# A minibinder on the helical face of a Fusarium protein

The binder covers a helical surface of the target, the azaphilone pigments biosynthesis cluster protein L N-terminal domain-containing protein from Fusarium. This surface has a hydrophobic middle, with acidic side chains toward one end and arginines toward the other. An 81-residue minibinder lies across it, using its second and third helices and the loop between them.

Target sequence: MEALGVASSVVAVIDLSAKVLSLCFQYSREVKNARDDIERLRKEVAAFQATTEELESLVEGSRGKDLKASRRLVYAIEVGHSTLGKLAQELQPSTGRKTMSRLGVRALKWPFEREDIERAIQNLARCRDNVSLALNIDGM

Starting binder: NSSSSSSREELREDFRRFKRLIRALKRLQSSSSSSSSSARRRIRRLRRRARRLYRRLLDIMFDIDEVDDDIYEFFIDFYDL

Predicted complex (target, then binder):
Amino acid sequence: MEALGVASSVVAVIDLSAKVLSLCFQYSREVKNARDDIERLRKEVAAFQATTEELESLVEGSRGKDLKASRRLVYAIEVGHSTLGKLAQELQPSTGRKTMSRLGVRALKWPFEREDIERAIQNLARCRDNVSLALNIDGM
Amino acid sequence: NSSSSSSREELREDFRRFKRLIRALKRLQSSSSSSSSSARRRIRRLRRRARRLYRRLLDIMFDIDEVDDDIYEFFIDFYDL
């Protein structure tokens, strides 16, 4: 993967993280019985976005070409992107459901079992650890 | 009560700052597409700042029972940072 490809993948992950954060907020206001799971997911996605922003800053600097060579980093970004994509897809309300919500009908239902959320959080945490490792190795 | 009122004031101030930042970013992105590397660097910096403020706003809003409708609508419809 070329240095340019890594940079655009990092930007995509950051943008997708923002979408998931917005969805977590929407669910937190409309769904009370899953508040703990929503908050746990939001915190992990926020931490992942912040760490990935540090990577974005590094990639924009003179060291971006070196980071492209790390297979562990590339895999972490790919898994992060896939995990966030699935979350966004599952959380995205349909157009009709969103309209019903604005008419005062709350139609959002938390789509995940506890095990599903724990798996997603674990995946993102591992991805974040691998990104953090790549950031530290760069300083060597 | 008084802590809730203080948190709402902080939310309103940060939300106004966020909106100003988003407007500034949109102006730069629409006018600076043919501009220098310094303009591109400024856009990236502003985007990162906007995302940090967005995360801060979310932290505040998760602790508040009531969020004004205009703030709520802005956040559920705006995630292209």
């Amino acid at each position: 993967m070329e240095a340019l490809g890594v940079a655009s993948s990092v930007v995509a992950v950051i943008d997708l993280s923002a979408k998931v954060l917005s969805l977590c907020f929407q669910y937190s206001r409309e769904v009370k019985n899953a508040r703990d799971d929503i908050e746990r997911l939001r915190k992990e996605v926020a931490a992942f976005q912040a760490t990935t922003e540090e990577l974005e800053s590094l990639v924009e600097g003179s060291r971006g070409k070196d980071l492209k060579a790390s297979r562990r980093l590339v895999y972490a970004i790919e898994v992060g992107h896939s995990t966030l994509g699935k979350l966004a897809q599952e959380l995205q309300p349909s157009t009709g459901r969103k309209t019903m919500s604005r008419l005062g009908v709350r139609a959002l239902k938390w789509p995940f079992e506890r095990e599903d959320i724990e798996r997603a959080i674990q995946n993102l945490a591992r991805c974040r650890d691998n990104v953090s490792l790549a950031l530290n190795i760069d300083g060597m | 009560n008084s802590s809730s009122s203080s948190s709402r004031e902080e939310l309103r101030e940060d939300f106004r700052r966020f909106k100003r930042l988003i407007r500034a970013l949109k102006r730069l992105q629409s006018s600076s597409s043919s501009s220098s590397s310094s303009a591109r660097r400024r856009i990236r910096r502003l985007r990162r700042r906007a995302r940090r403020l967005y995360r801060r706003l979310l932290d505040i809003m998760f602790d508040i029972d009531e969020v004004d409708d205009d703030i709520y609508e802005f956040f559920i419809d705006f995630y292209d940072l």

All structures and effects here are computed, with each effect drawn from a comparison of predicted interfaces and none measured. Every variant makes one substitution in the current lead, which at first is the starting binder.

## The binder's loop and second helix

I64L alters the end of the binder's second helix, where the backbone of I64 hydrogen-bonds to target R29. If I64L is applied, binding is predicted to stay roughly flat, so the lead stands. Leucine only grazes R29, which suggests that the backbone bond adds little.

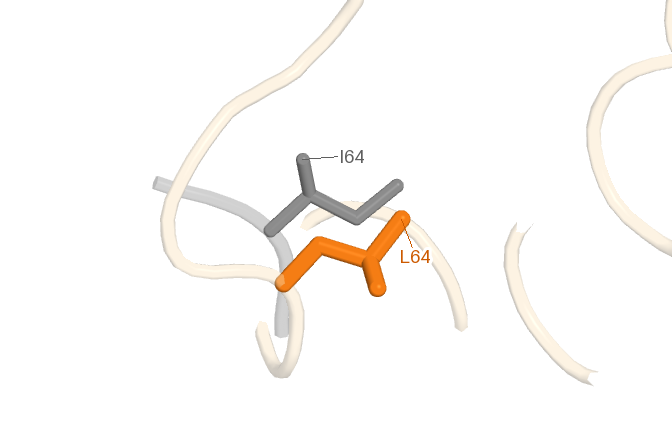
I64L, with no target residue near enough to draw; in the close-ups, the old side chain is gray, the new one orange and target residues blue. In every panel, a dashed line is a polar contact in that particular model; the text goes by what most predictions agree on, which may be fewer bonds.

V67F enlarges a loop residue that only brushes target F25 and R29. The variant shows better predicted binding and becomes the current lead. The new ring rests against target F25, S28, R29 and R35, probably filling space that valine leaves open, and aromatic faces pair well with arginines. Binder D65 and D69 gain salt bridges to target R35 and R29, respectively, and binder F62 reaches R35. These gains apparently outweigh contacts lost between the third helix and target S22 and E30.

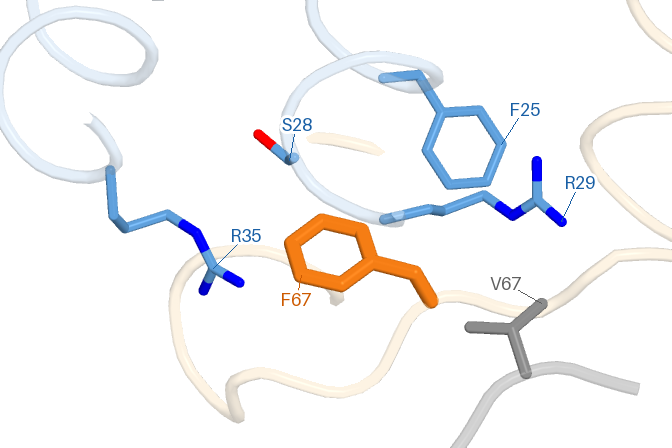
V67F beside target F25, S28, R29 and R35.

L58E puts a charge on the second helix, where leucine lies against target L21, F25 and R42. Once it is made, the modelled interaction is undermined, and leucine stays. Glutamate forms a salt bridge with R42 but loses L21, and binder D63 ends up near the like-charged target E39. The new ion pair probably cannot repay the cost of placing a carboxylate among hydrophobic side chains.

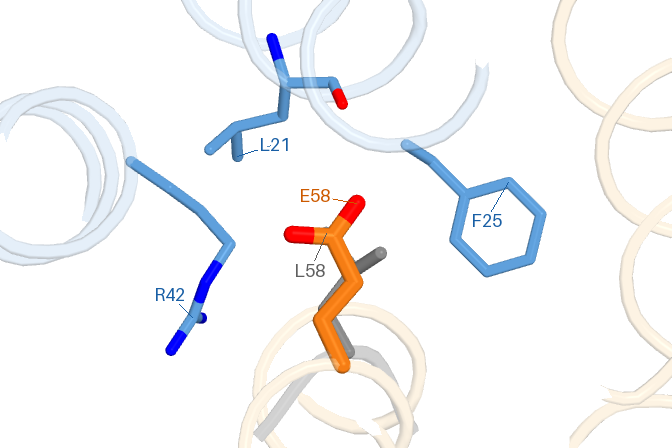
L58E with target L21, F25 and R42.

R52D reverses the charge of a binder residue that hardly reaches target E53. Its predicted effect on binding is about neutral, and it is not kept. Aspartate makes no lasting contact with the target, so this position seems peripheral. Elsewhere, binder R48 gains a hydrogen bond to target S57 and binder Y79 meets target A18, without evident benefit.

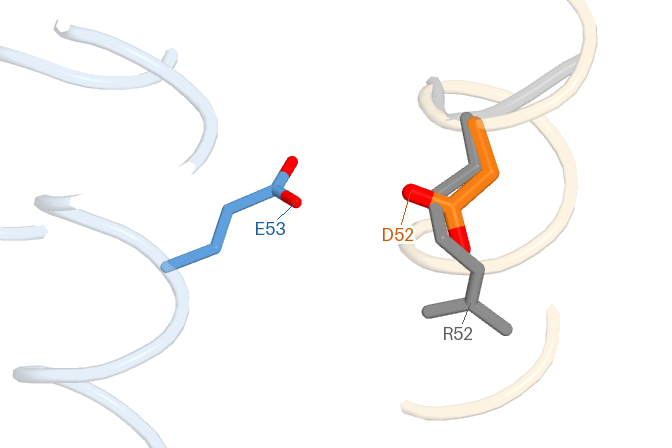
R52D near target E53.

L58F places an aromatic ring at the leucine that contacts target L21, F25 and R42. Its modelled affinity is seemingly lower than the current lead's, and it is dropped. The ring reaches target C24 but loses L21, while binder F62 loses target I38. Both replacements at position 58 give up L21, which suggests that leucine's shape matters along with its hydrophobicity.

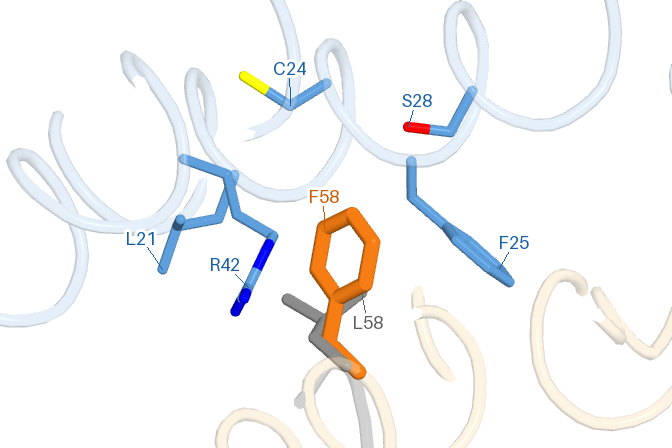
L58F among target L21, C24, F25, S28 and R42.

## Around target A18 and the flanking arginines

Y54M replaces a second-helix tyrosine that, in the current lead, only skims target L21, S22 and F25. The variant wins on predicted affinity and takes over as lead. Methionine itself makes just light contact with target A18 and S22, although binder I71 now settles against target F25. The direct contacts do not explain the gain well; a slimmer, flexible side chain may let its neighbours seat more closely.

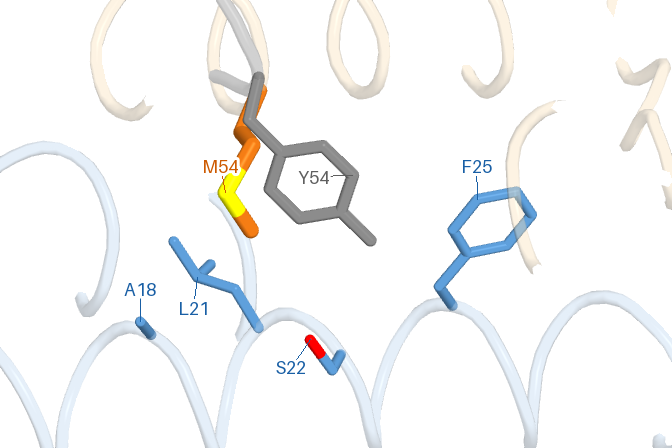
Y54M with target A18, L21, S22 and F25.

Y79V shrinks a third-helix residue that leans on target K19. If it is applied, binding is predicted to go up, and the substitution is carried forward. Valine keeps the K19 contact, while binder M54 sits more firmly on target A18 and binder R47 forms a salt bridge with target D15. Removing the bulky ring may let this part of the binder draw nearer to the target helix.

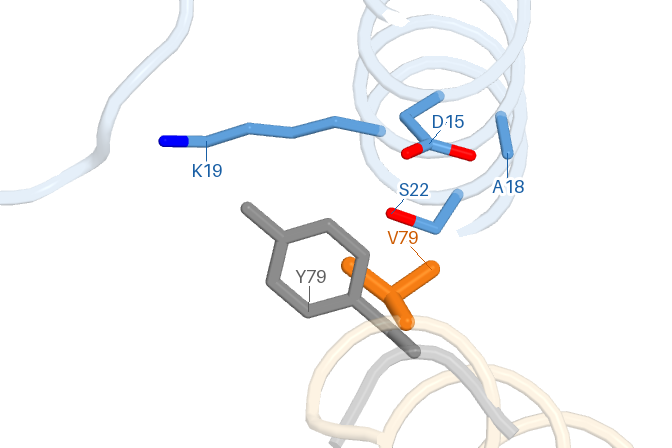
Y79V with target D15, A18, K19 and S22.

D65G removes the loop side chain that forms a salt bridge with target R35. The variant shows essentially unchanged binding in the prediction and is set aside. Glycine scarcely meets R35, and binder F62 also loses touch with that arginine. The salt bridge appears dispensable, perhaps because water competes for such charges at the edge of an interface.

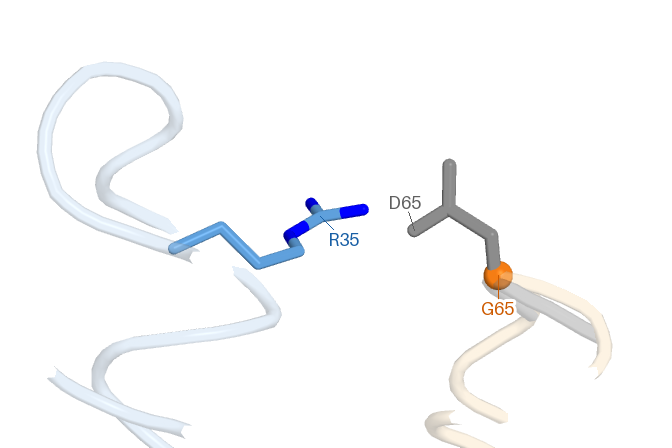
D65G beside target R35.

M54F puts a ring in place of the methionine, which by now nestles against target A18, L21 and S22. Once it is made, the predicted interaction is weakened, so methionine remains. Phenylalanine touches the same residues, but binder R48 loses its salt bridge to target E56. Since tyrosine also fares worse than methionine here, a rigid ring may fit this shallow spot poorly, though the local contacts do not show it.

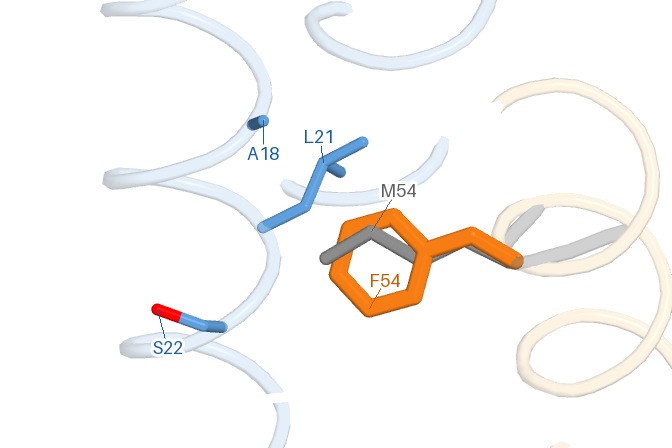
M54F against target A18, L21 and S22.

## The acidic patch and the surroundings of target F25

R51I replaces a second-helix arginine that lies along target I14, Q49 and E53 and forms salt bridges with E53 and E56. The computed effect on binding is close to neutral, leaving the lead as it is. Isoleucine retains only the Q49 contact. The arginine's network may be worth less than it looks, since pairing charges also means stripping water from them.

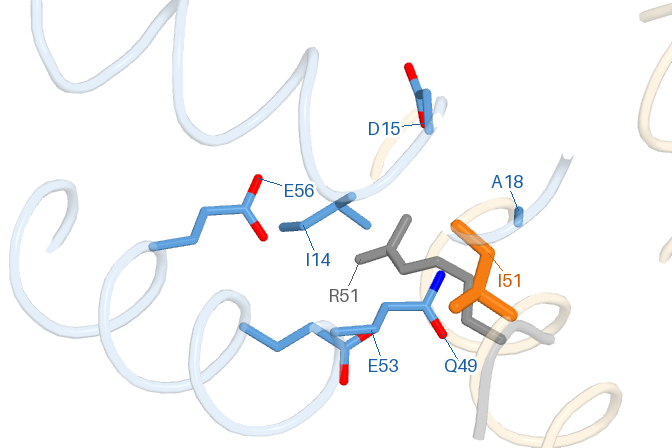
R51I with target I14, D15, A18, Q49, E53 and E56.

F67V restores the starting residue in the loop, where phenylalanine touches target F25, S28, R29 and R35. Its predicted affinity is far lower than the current lead's, and phenylalanine is retained. Valine holds only F25. Binder D65 loses its salt bridge to target R35, binder L58 loses target R42, and binder M54 loses target A18. Hydrogen bonds to target R29 and E30 return but do not compensate. Together with V67F, this suggests that the ring steadies the interface well beyond its own neighbours.

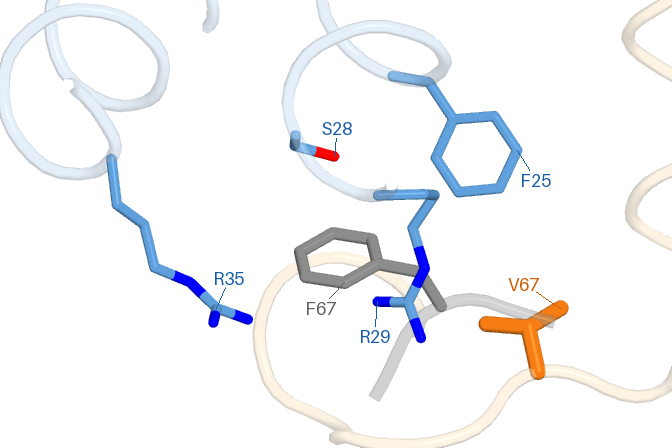
F67V beside target F25, S28, R29 and R35.

R51T tries a small polar residue in place of the arginine that spans target I14, Q49, E53 and E56. Against the current lead, it roughly ties on predicted affinity and is not adopted. Threonine touches Q49 and hydrogen-bonds to E53, while binder R44 picks up a salt bridge to target E56. As with isoleucine, a positive charge seems unnecessary at this position.

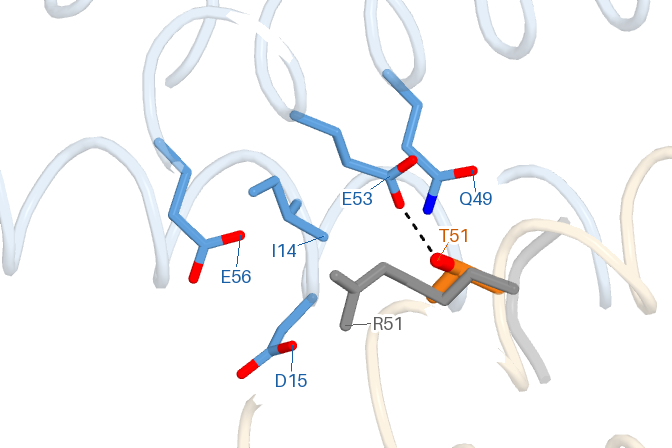
R51T with target I14, D15, Q49, E53 and E56.

Y72Q changes a third-helix tyrosine that covers target F25, Q26 and R29 and hydrogen-bonds to Q26. If it is applied, binding is expected to stay about level, and the lead is unchanged. Glutamine still lies against F25 and R29 and moves the hydrogen bond to R29. Binder M54 loses target A18 and binder I71 loses F25, so neither contact seems essential alone. A long polar side chain apparently serves about as well as the ring.

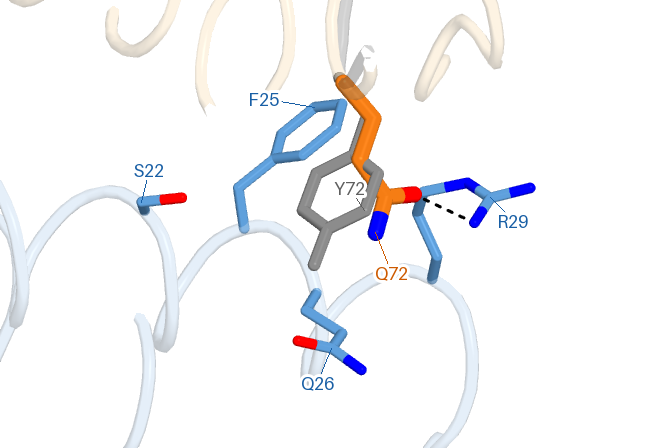
Y72Q with target S22, F25, Q26 and R29.

R51H offers an imidazole in place of the arginine that contacts target I14, Q49, E53 and E56. The variant shows much the same modelled binding and is not taken forward. Histidine keeps I14 and Q49 and hydrogen-bonds to target D15 and Q49, but the salt bridges go, as does the contact of binder I71 with target F25. Position 51 seems to tolerate quite different chemistries.

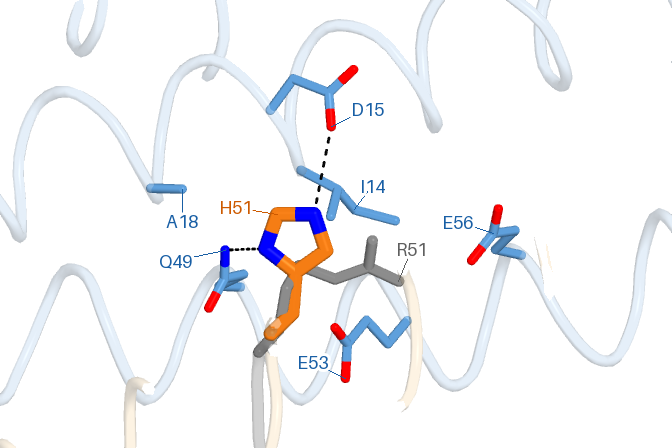
R51H with target I14, D15, A18, Q49, E53 and E56.

D59W puts a large aromatic on the second helix, where aspartate forms a salt bridge with target R42. Once it is made, the predicted interaction is more or less preserved, and aspartate stays. Tryptophan only glances off R42, and binder R48 loses its salt bridge to target E60. The indole probably finds no pocket to fill, and the lost ion pairs seem to cost little.

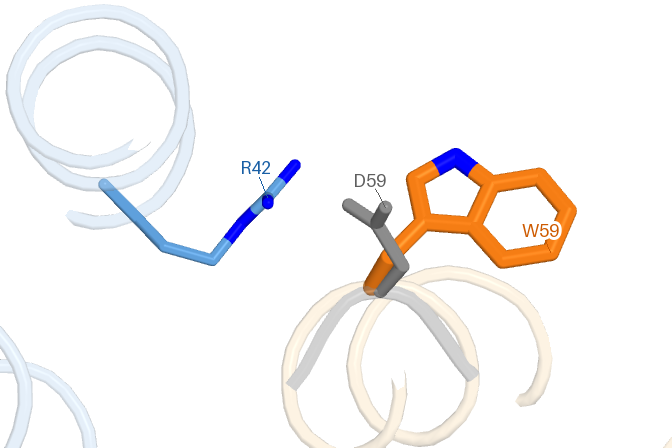
D59W near target R42.

R48F replaces the binder arginine that pairs with target E56 and E60. Its predicted effect on binding is roughly neutral, so it is not kept. Phenylalanine gives up those salt bridges and lies against target E53. That packing may offset the loss, or the bridges may contribute little to begin with.

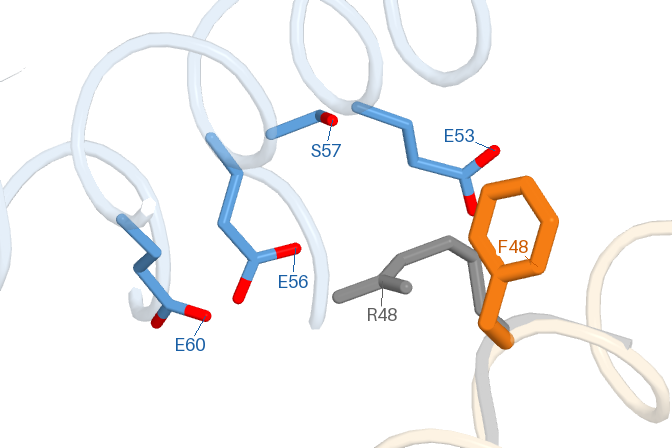
R48F with target E53, E56, S57 and E60.

## The whole interface

The best design carries V67F, Y54M and Y79V. It is predicted to bind far better than the starting binder, and its interface is modelled with confidence.

Final binder: NSSSSSSREELREDFRRFKRLIRALKRLQSSSSSSSSSARRRIRRLRRRARRLMRRLLDIMFDIDEFDDDIYEFFIDFVDL

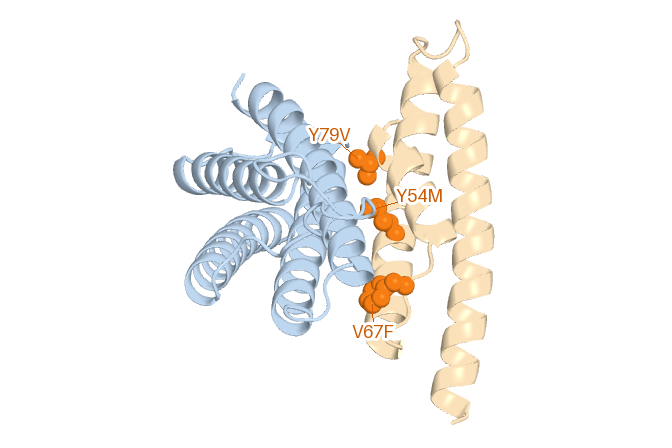
The final complex, with the target pale blue, the binder pale orange and side chains that differ from the start shown as orange spheres.

The predictions favor well-fitted hydrophobic packing around target F25. The clearest preference is for phenylalanine at binder position 67, against target F25, S28, R29 and R35. Position 58 favors leucine, which reaches target L21. Position 54 favors flexible methionine over target A18, L21 and S22, and position 79 favors compact valine over tyrosine beside target K19. Binder M61, F62, I71 and F75 complete this surface in the model, although no variant tests them.

The charged and polar margins look more forgiving. Binder positions 48, 51, 52, 59, 64, 65 and 72 each accept the substitutions tried with little predicted change, even where a salt bridge is lost. These are single changes, so they do not show that all the charges could go at once. The choices to avoid, by these predictions, are shrinking position 67 to valine, putting glutamate or phenylalanine at 58, and placing an aromatic ring at 54.